The target is Stage 0 sporulation protein A homolog, from Eubacteriales.

Target sequence: MNILTWDGLADIDSFHGERVMIIDDNEINLEVMQTIFNDFGLHTDAFVSGQKALESYQNSEPFSYQFILIDLNLYGMDGYDIAKFIRSADRQDSKEIPIYAVTANLLPSAKMKATECEMNGYVDKPVNYAALLEMIHSVLGV

Starting nanobody binder, numbered sequentially along the chain: QVQLVESGGGLVQPGRSLRLSCAASGYTFSGNALAWYRQAPGKQRELVASIAYRGRTKYADSVKGRFTISRDNGKNTVYLQMNSLKPEDTAVYYCNVLLTDYWGQGTQVTVSS

A model of the two together, with the target as the first chain:
């Protein structure tokens, strides 16, 4: 079995099929992230559409999604509104599931708005995948 | 604004215990993954312990069996119980909300005979 390695990724332990959601209307960014996440053993559901992402969330069992990444630069849709819709859902995981904003422009006003929309944190672009994967291990406790 | 304040550091002899606390204001710890890091002089900051949003914990090998991370979401506080302290545990200890730039200013722990 050949282990897929990237510069700076050689020491990252694999996951065991934890289900995650990523939302980004840039298809190239989405494909890159999904590929890396899946190669490290995550089960990544990727959506270019916030509507499709929300449908998938609503149709999922509570706690099946372990975290959600939402690009704030969604064309034609506000990533903050996606977070608010999830947080308002009438189900057990709506207030607990970690939601992280992905953004190239993390000004104090953007941080404040993310907090007001009950997002848990943020990931700077360009994404440092080694650091992100290590942080996800800690977020999930695996 | 978000503030994280660490406390509980000090000077102790080897083999003794300390309990660190980190309280947040302007941010809710419930639903978030939390961590303790430490930085010794001349070294890079290292992850010591983390607690997942659902409560699972992880530890650096150097502290397993001696340190325990815990949280009290009602008090918006994360703790690090440090038992059987060794001189190599000497560092400034920082709490952090994972995947944020929210850090405390740190609390000094010095283990010396």
């Amino acid at each position: 079995m050949n282990i897929l390695t990237w510069d700076g990724l050689a020491d990252i332990d694999s996951f065991h099929g934890e289900r995650v959601m990523i939302i980004d209307d840039n298809e190239i960014n989405l494909e890159v992230m999904q590929t890396i996440f899946n190669d490290f053993g995550l089960h990544t559901d990727a959506f270019v559409s916030g509507q499709k992402a929300l449908e998938s969330y609503q149709n999922s069992e509570p706690f099946s999604y372990q975290f959600i990444l939402i690009d704030l630069n969604l064309y034609g849709m506000d990533g903050y509104d996606i977070a608010k819709f999830i947080r308002s859902a009438d189900r057990q995981d709506s207030k607990e599931i970690p939601i992280y904003a992905v953004t190239a422009n993390l000004l104090p006003s953007a941080k404040m708005k993310a907090t007001e929309c009950e997002m848990n944190g943020y990931v700077d672009k360009p994404v440092n995948y080694a650091a992100l994967l290590e942080m996800i291990h800690s977020v999930l406790g695996v | 604004q978000v503030q994280l304040v660490e406390s509980g550091g000090g000077l102790v002899q080897p083999g003794r215990s300390l309990r660190l606390s980190c309280a947040a204001s302007g941010y809710t710890f419930s639903g978030n993954a939390l961590a303790w890091y430490r930085q010794a002089p001349g070294k890079q900051r290292e992850l010591v312990a983390s607690i997942a949003y659902r409560g699972r914990t992880k530890y650096a090998d150097s502290v397993k069996g001696r340190f325990t991370i815990s949280r009290d979401n009602g008090k918006n506080t994360v703790y690090l119980q440090m038992n059987s302290l060794k001189p190599e545990d000497t560092a400034v200890y920082y709490c952090n909300v994972l995947l944020t730039d929210y850090w405390g200013q740190g609390t000094q722990v010095t283990v010396s005979s």

All structures and outcomes here are computed rather than measured, with each substitution's effect inferred from a model of the interface.

Q: The binder's CDR3 Leu99 rests against target Tyr100 and Met135 and forms a backbone hydrogen bond with target Tyr122. Is isoleucine in its place a predicted gain or loss?

A: Seemingly a loss, and the model cannot place the binder reliably. Isoleucine branches next to the backbone, which may disturb the pairing with Tyr122.

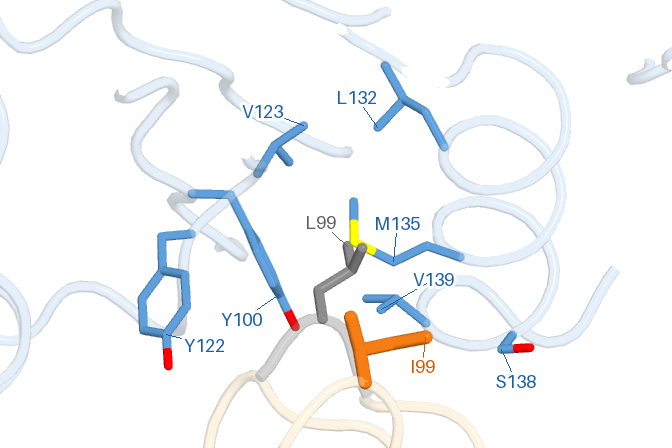
Isoleucine in place of Leu99 near target Tyr100, Tyr122 and Met135, with the old side chain gray, the new orange and the target blue. Only one of the repeated predictions is pictured each time, with dashes for its possible hydrogen bonds; the description keeps to bonds found in a majority of the models.

Q: Binder Tyr53, in CDR2, touches target Gln66, Glu96, Pro98 and Val139. In CDR3, Leu98 touches target Met135, Ser138 and Val139, while Tyr102 grazes Thr115 and Tyr122. What is expected of serine, phenylalanine and arginine in their respective places?

A: Likely much weaker binding, with no dependable pose. Losing the broad ring at 53 could cost packing, but any of the three may be responsible.

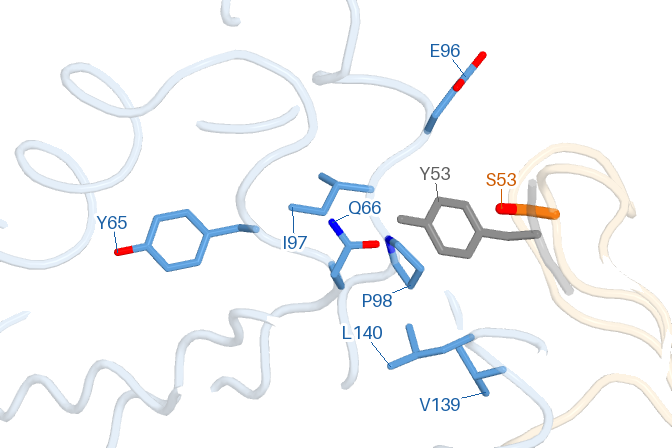
Serine in place of Tyr53, laid onto the earlier pose near target Gln66, Glu96 and Pro98.

Q: The binder's CDR1 Asn32 packs against target Asn120 and hydrogen-bonds to it. With serine instead, is the binder predicted to be less sticky?

A: No, much stickier, and this becomes the running best. Serine keeps the bond. Binder Tyr27 and Ser30 gain contacts with Asn120, Gly31 loses one, and Tyr53 adds a bond to target Gln66. The shorter side chain probably lets the loop settle more snugly.

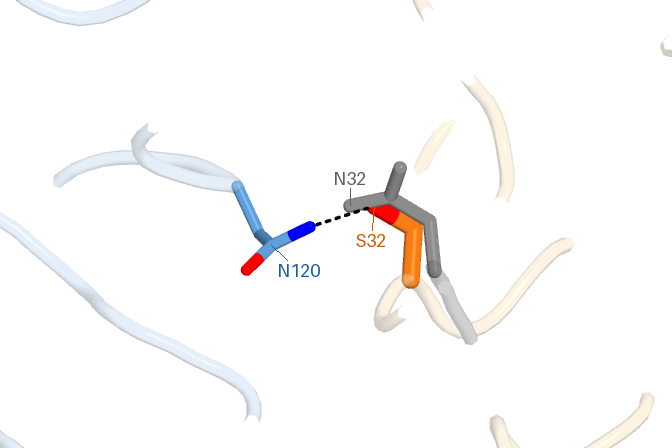
Serine in place of Asn32 beside target Asn120.

Q: The binder's CDR2 Ser50 only brushes target Ser138. Does glycine in its place help or hurt predicted binding?

A: It seems to hurt. Glycine grazes target Trp6, and binder Tyr37 and Lys58 reach target Leu4 and Trp6, but contacts with target Gly141, Met135 and Tyr122 are lost. Removing the side chain may loosen the strand supporting CDR2.

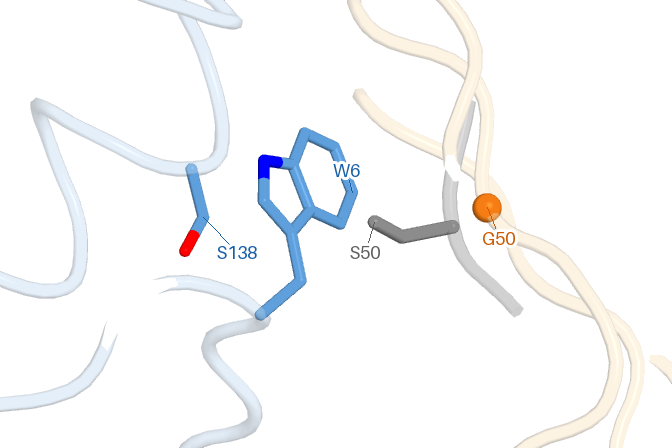
Glycine in place of Ser50 near target Trp6 and Ser138.

Q: In CDR1, binder Gly26 skims target Thr115, and Tyr27 packs and hydrogen-bonds at target Asn120. Leu99 still meets target Tyr100, Met135 and Tyr122. What is expected of leucine in place of Gly26, phenylalanine in place of Tyr27 and glycine in place of Leu99?

A: Likely improved binding, and all three enter the running best. Leu26 still only skims Thr115, Phe27 trades its hydrogen bond for packing there, and binder Val2 joins it. Gly99 keeps the Tyr122 bond, and binder Leu98 gains a backbone bond to target Tyr100 while leaving Met135. Closer backbone pairing may contribute, though the credit cannot be divided.

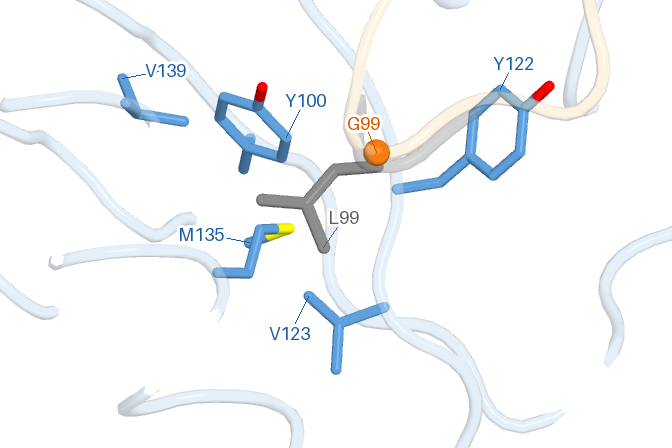
Glycine in place of Leu99 near target Tyr100, Tyr122 and Met135.

Q: Besides binder Leu26 near Thr115 and Leu98 bonded to Tyr100, CDR3 Asp101 forms a salt bridge with target Lys111 and hydrogen bonds with Tyr122. Do glycine at 26, asparagine at 98 and threonine at 101 reduce predicted stickiness?

A: Yes, greatly, and no reliable pose emerges. Threonine cannot form a salt bridge and asparagine replaces a hydrophobic side chain, so several causes are plausible.

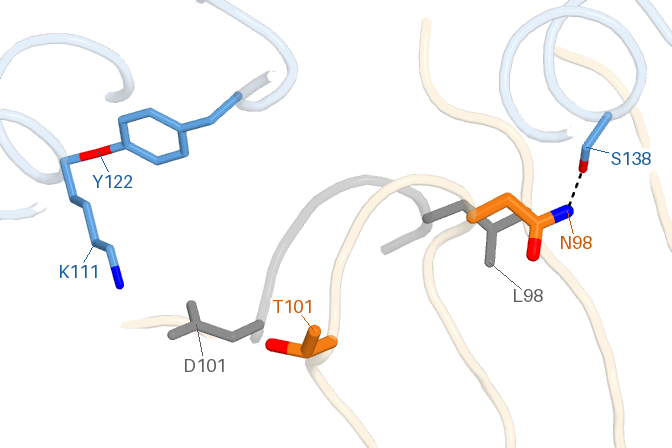
Asparagine in place of Leu98 and threonine in place of Asp101, near target Lys111, Tyr122 and Ser138.

Q: Binder Leu26 skims target Thr115, Ser32 bonds to Asn120 and Gly99 pairs with Tyr122. Are glycine, asparagine and phenylalanine in their respective places a predicted gain or loss?

A: Seemingly a heavy loss, leaving the pose uncertain. This undoes the helpful serine, and a ring at 99 might also crowd the backbone pairing.

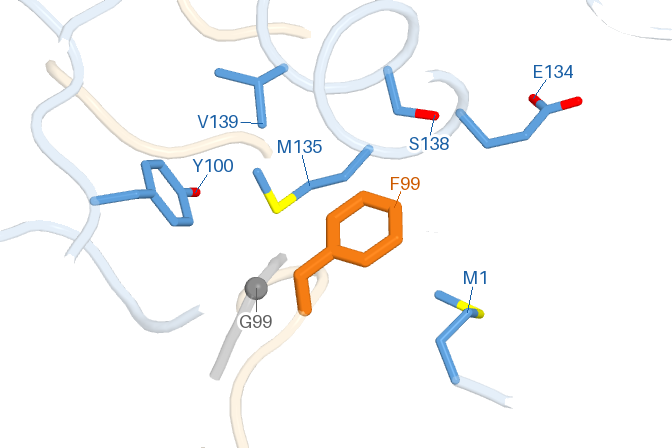
Phenylalanine in place of Gly99 near target Tyr100, Met135 and Val139.

Q: Binder Tyr102 now hydrogen-bonds to target Thr115. How is phenylalanine in its place expected to compare with the running best?

A: Likely comparable, so tyrosine stays. The ring packs against target Tyr122, perhaps offsetting the missing hydroxyl's bond.

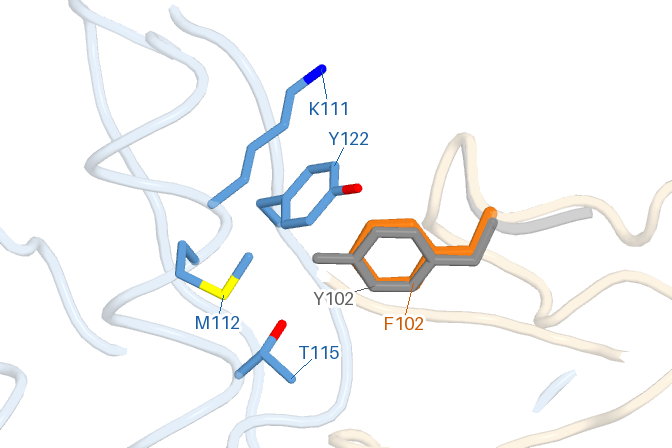
Phenylalanine in place of Tyr102 near target Thr115 and Tyr122.

Q: Binder Ser32 hydrogen-bonds to target Asn120. With glutamine there, does the modelled binder become less sticky?

A: Yes, far less. The bond survives and CDR2 gains contacts at the target's C-terminal end, but binder Val2, Phe27 and Ser30 lose contacts with target Thr115, Asn120 and Lys95, respectively. The longer side chain probably pushes CDR1 away.

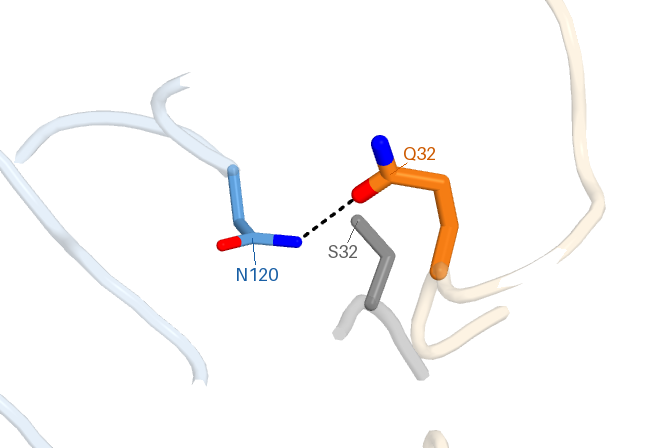
Glutamine in place of Ser32 beside target Asn120.

Q: Binder Gly31 lies lightly against target Lys95 through Pro98, Asn120 and Val139. Ala33 contacts Val139, and Tyr53 covers Glu96, Pro98, Val139 and Leu140. Do leucine at 31, glycine at 33 and aspartate at 53 help or hurt predicted binding?

A: They seem to hurt badly, and the model finds no convincing pose. Leucine may not fit, glycine removes packing, and aspartate could repel Glu96. These effects cannot be separated.

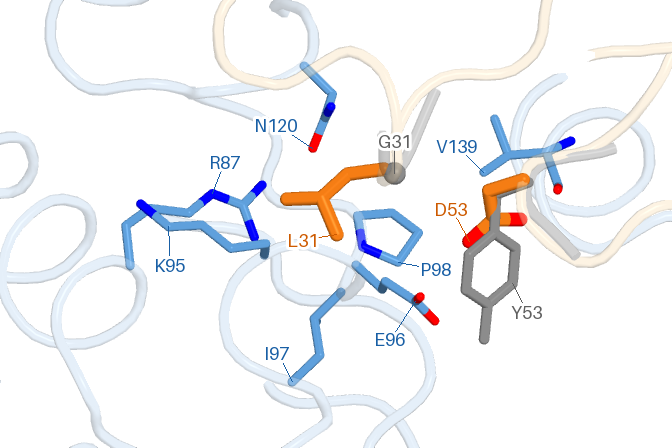
Leucine in place of Gly31 and aspartate in place of Tyr53, laid onto the earlier pose near target Lys95, Glu96 and Pro98.

Q: Binder Gly31 and Tyr53 both border target Glu96, Pro98 and Val139. What is expected of phenylalanine in place of each?

A: Likely severely impaired binding, again without a trustworthy pose. Since 53 keeps its ring, crowding at 31 is the stronger suspect, though the lost hydroxyl may matter.

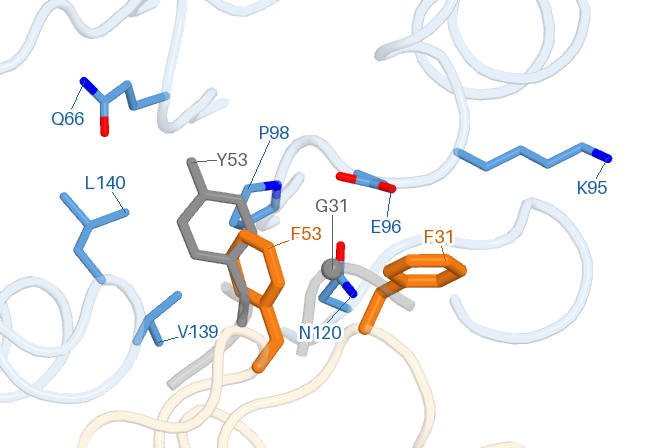
Phenylalanine in place of Gly31 and Tyr53 near target Glu96, Pro98 and Asn120.

Q: Binder Asp101 holds target Lys111 and Tyr122. With alanine instead, does predicted stickiness fall?

A: Yes. Alanine makes no lasting contact, and binder Val2 and Thr100 lose their packing on target Thr115 and Tyr122. The carboxylate probably anchors this edge of the interface.

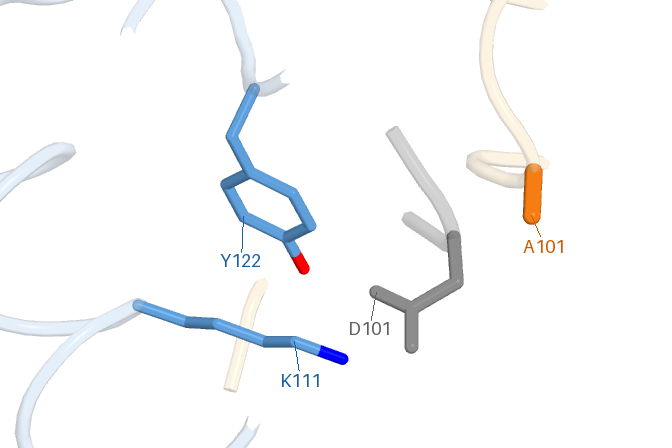
Alanine in place of Asp101 near target Lys111 and Tyr122.

Q: Binder Ser30 bonds to target Lys95's backbone and, like Ser32, to Asn120. Are glutamate in place of Ser30 and asparagine in place of Ser32 a predicted gain or loss?

A: Seemingly a large loss. The pose shifts, Glu30 finds no steady partner, and binder Val2 and Phe27 lose packing, although Asn32 still bonds to Asn120. Asparagine already fared worse than serine here, so glutamate's share is unclear.

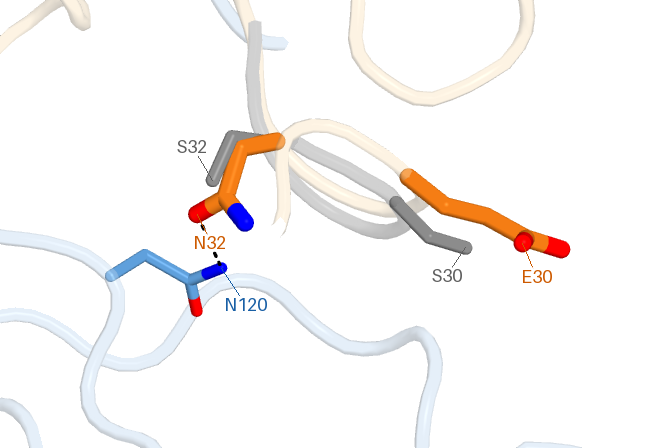
Glutamate in place of Ser30 and asparagine in place of Ser32 near target Asn120, with the old binder laid onto the new pose.

Q: Binder Ser50 has no steady contact, and CDR3 Val97 just brushes target Asn120. What is expected of threonine in place of Ser50 and proline in place of Val97?

A: Likely improved binding, and both join the running best. Thr50 and framework Leu47 now pack against target Trp6, while Pro97 has no lasting contact. Threonine's extra methyl may suit the aromatic surface, or proline may stiffen CDR3.

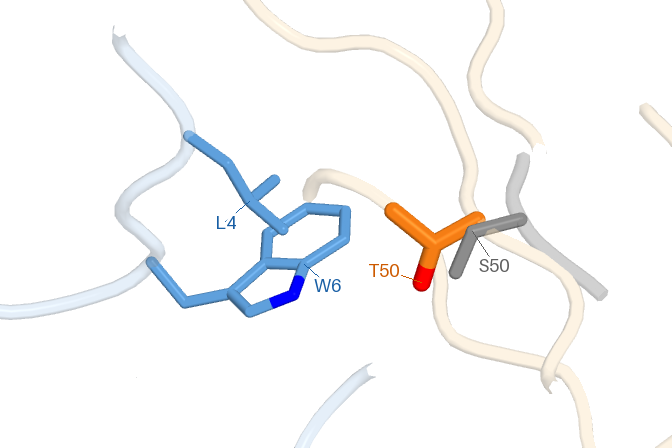
Threonine in place of Ser50 near target Leu4 and Trp6.

Q: The binder's CDR2 Ala52 lightly touches target Ser138 through Gly141, and Leu98 packs against target Leu4 and bonds to Tyr100. Do glutamine at 52 and valine at 98 make the modelled binder less sticky?

A: Yes, much less. Gln52 presses against target Leu140 and Gly141, and binder Tyr53 loses its backbone bond to Val139. Val98 keeps its bond but no longer packs against Leu4. Either crowding at 52 or shorter reach at 98 could explain the drop.

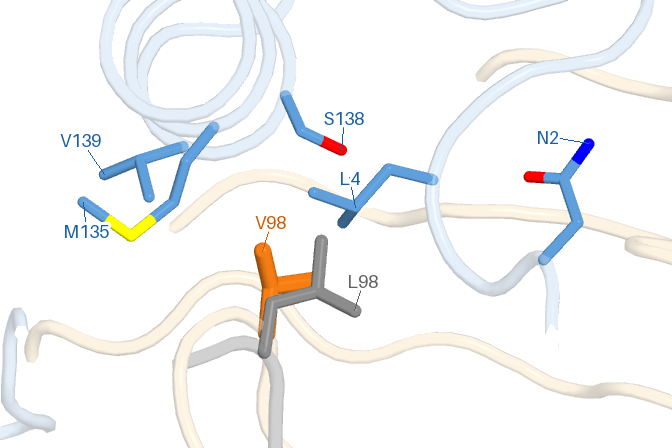
Valine in place of Leu98 near target Leu4, Met135 and Ser138.

The best design overall comes from round 14, carries Leu26, Phe27, Ser32, Thr50, Pro97 and Gly99, and is predicted to bind far better than the start.

Final sequence: QVQLVESGGGLVQPGRSLRLSCAASLFTFSGSALAWYRQAPGKQRELVATIAYRGRTKYADSVKGRFTISRDNGKNTVYLQMNSLKPEDTAVYYCNPLGTDYWGQGTQVTVSS

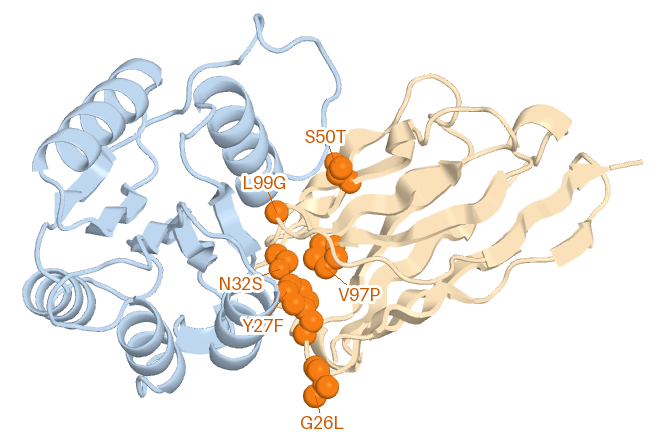
The final complex, with the target pale blue, the binder pale orange and side chains that differ from the start as orange spheres.

For this target, the predictions favor a small hydrogen-bonding serine at binder position 32, facing target Asn120, and an acidic residue at 101, facing Lys111 and Tyr122. They also favor backbone pairing from binder 98 and 99 to target Tyr100 and Tyr122. Position 102 accepts either tyrosine or phenylalanine.

With less certainty, since these positions mostly changed in groups, they favor glycine at 31 and 99, serine at 30, phenylalanine at 27 against target Thr115, threonine at 50 against Trp6, tyrosine at 53 across Pro98 and Val139, and leucine at 98 against Leu4. They argue against longer amides at 32, glycine at 50, isoleucine at 99, loss of the charge at 101 and, more tentatively, bulk at 31 or 52.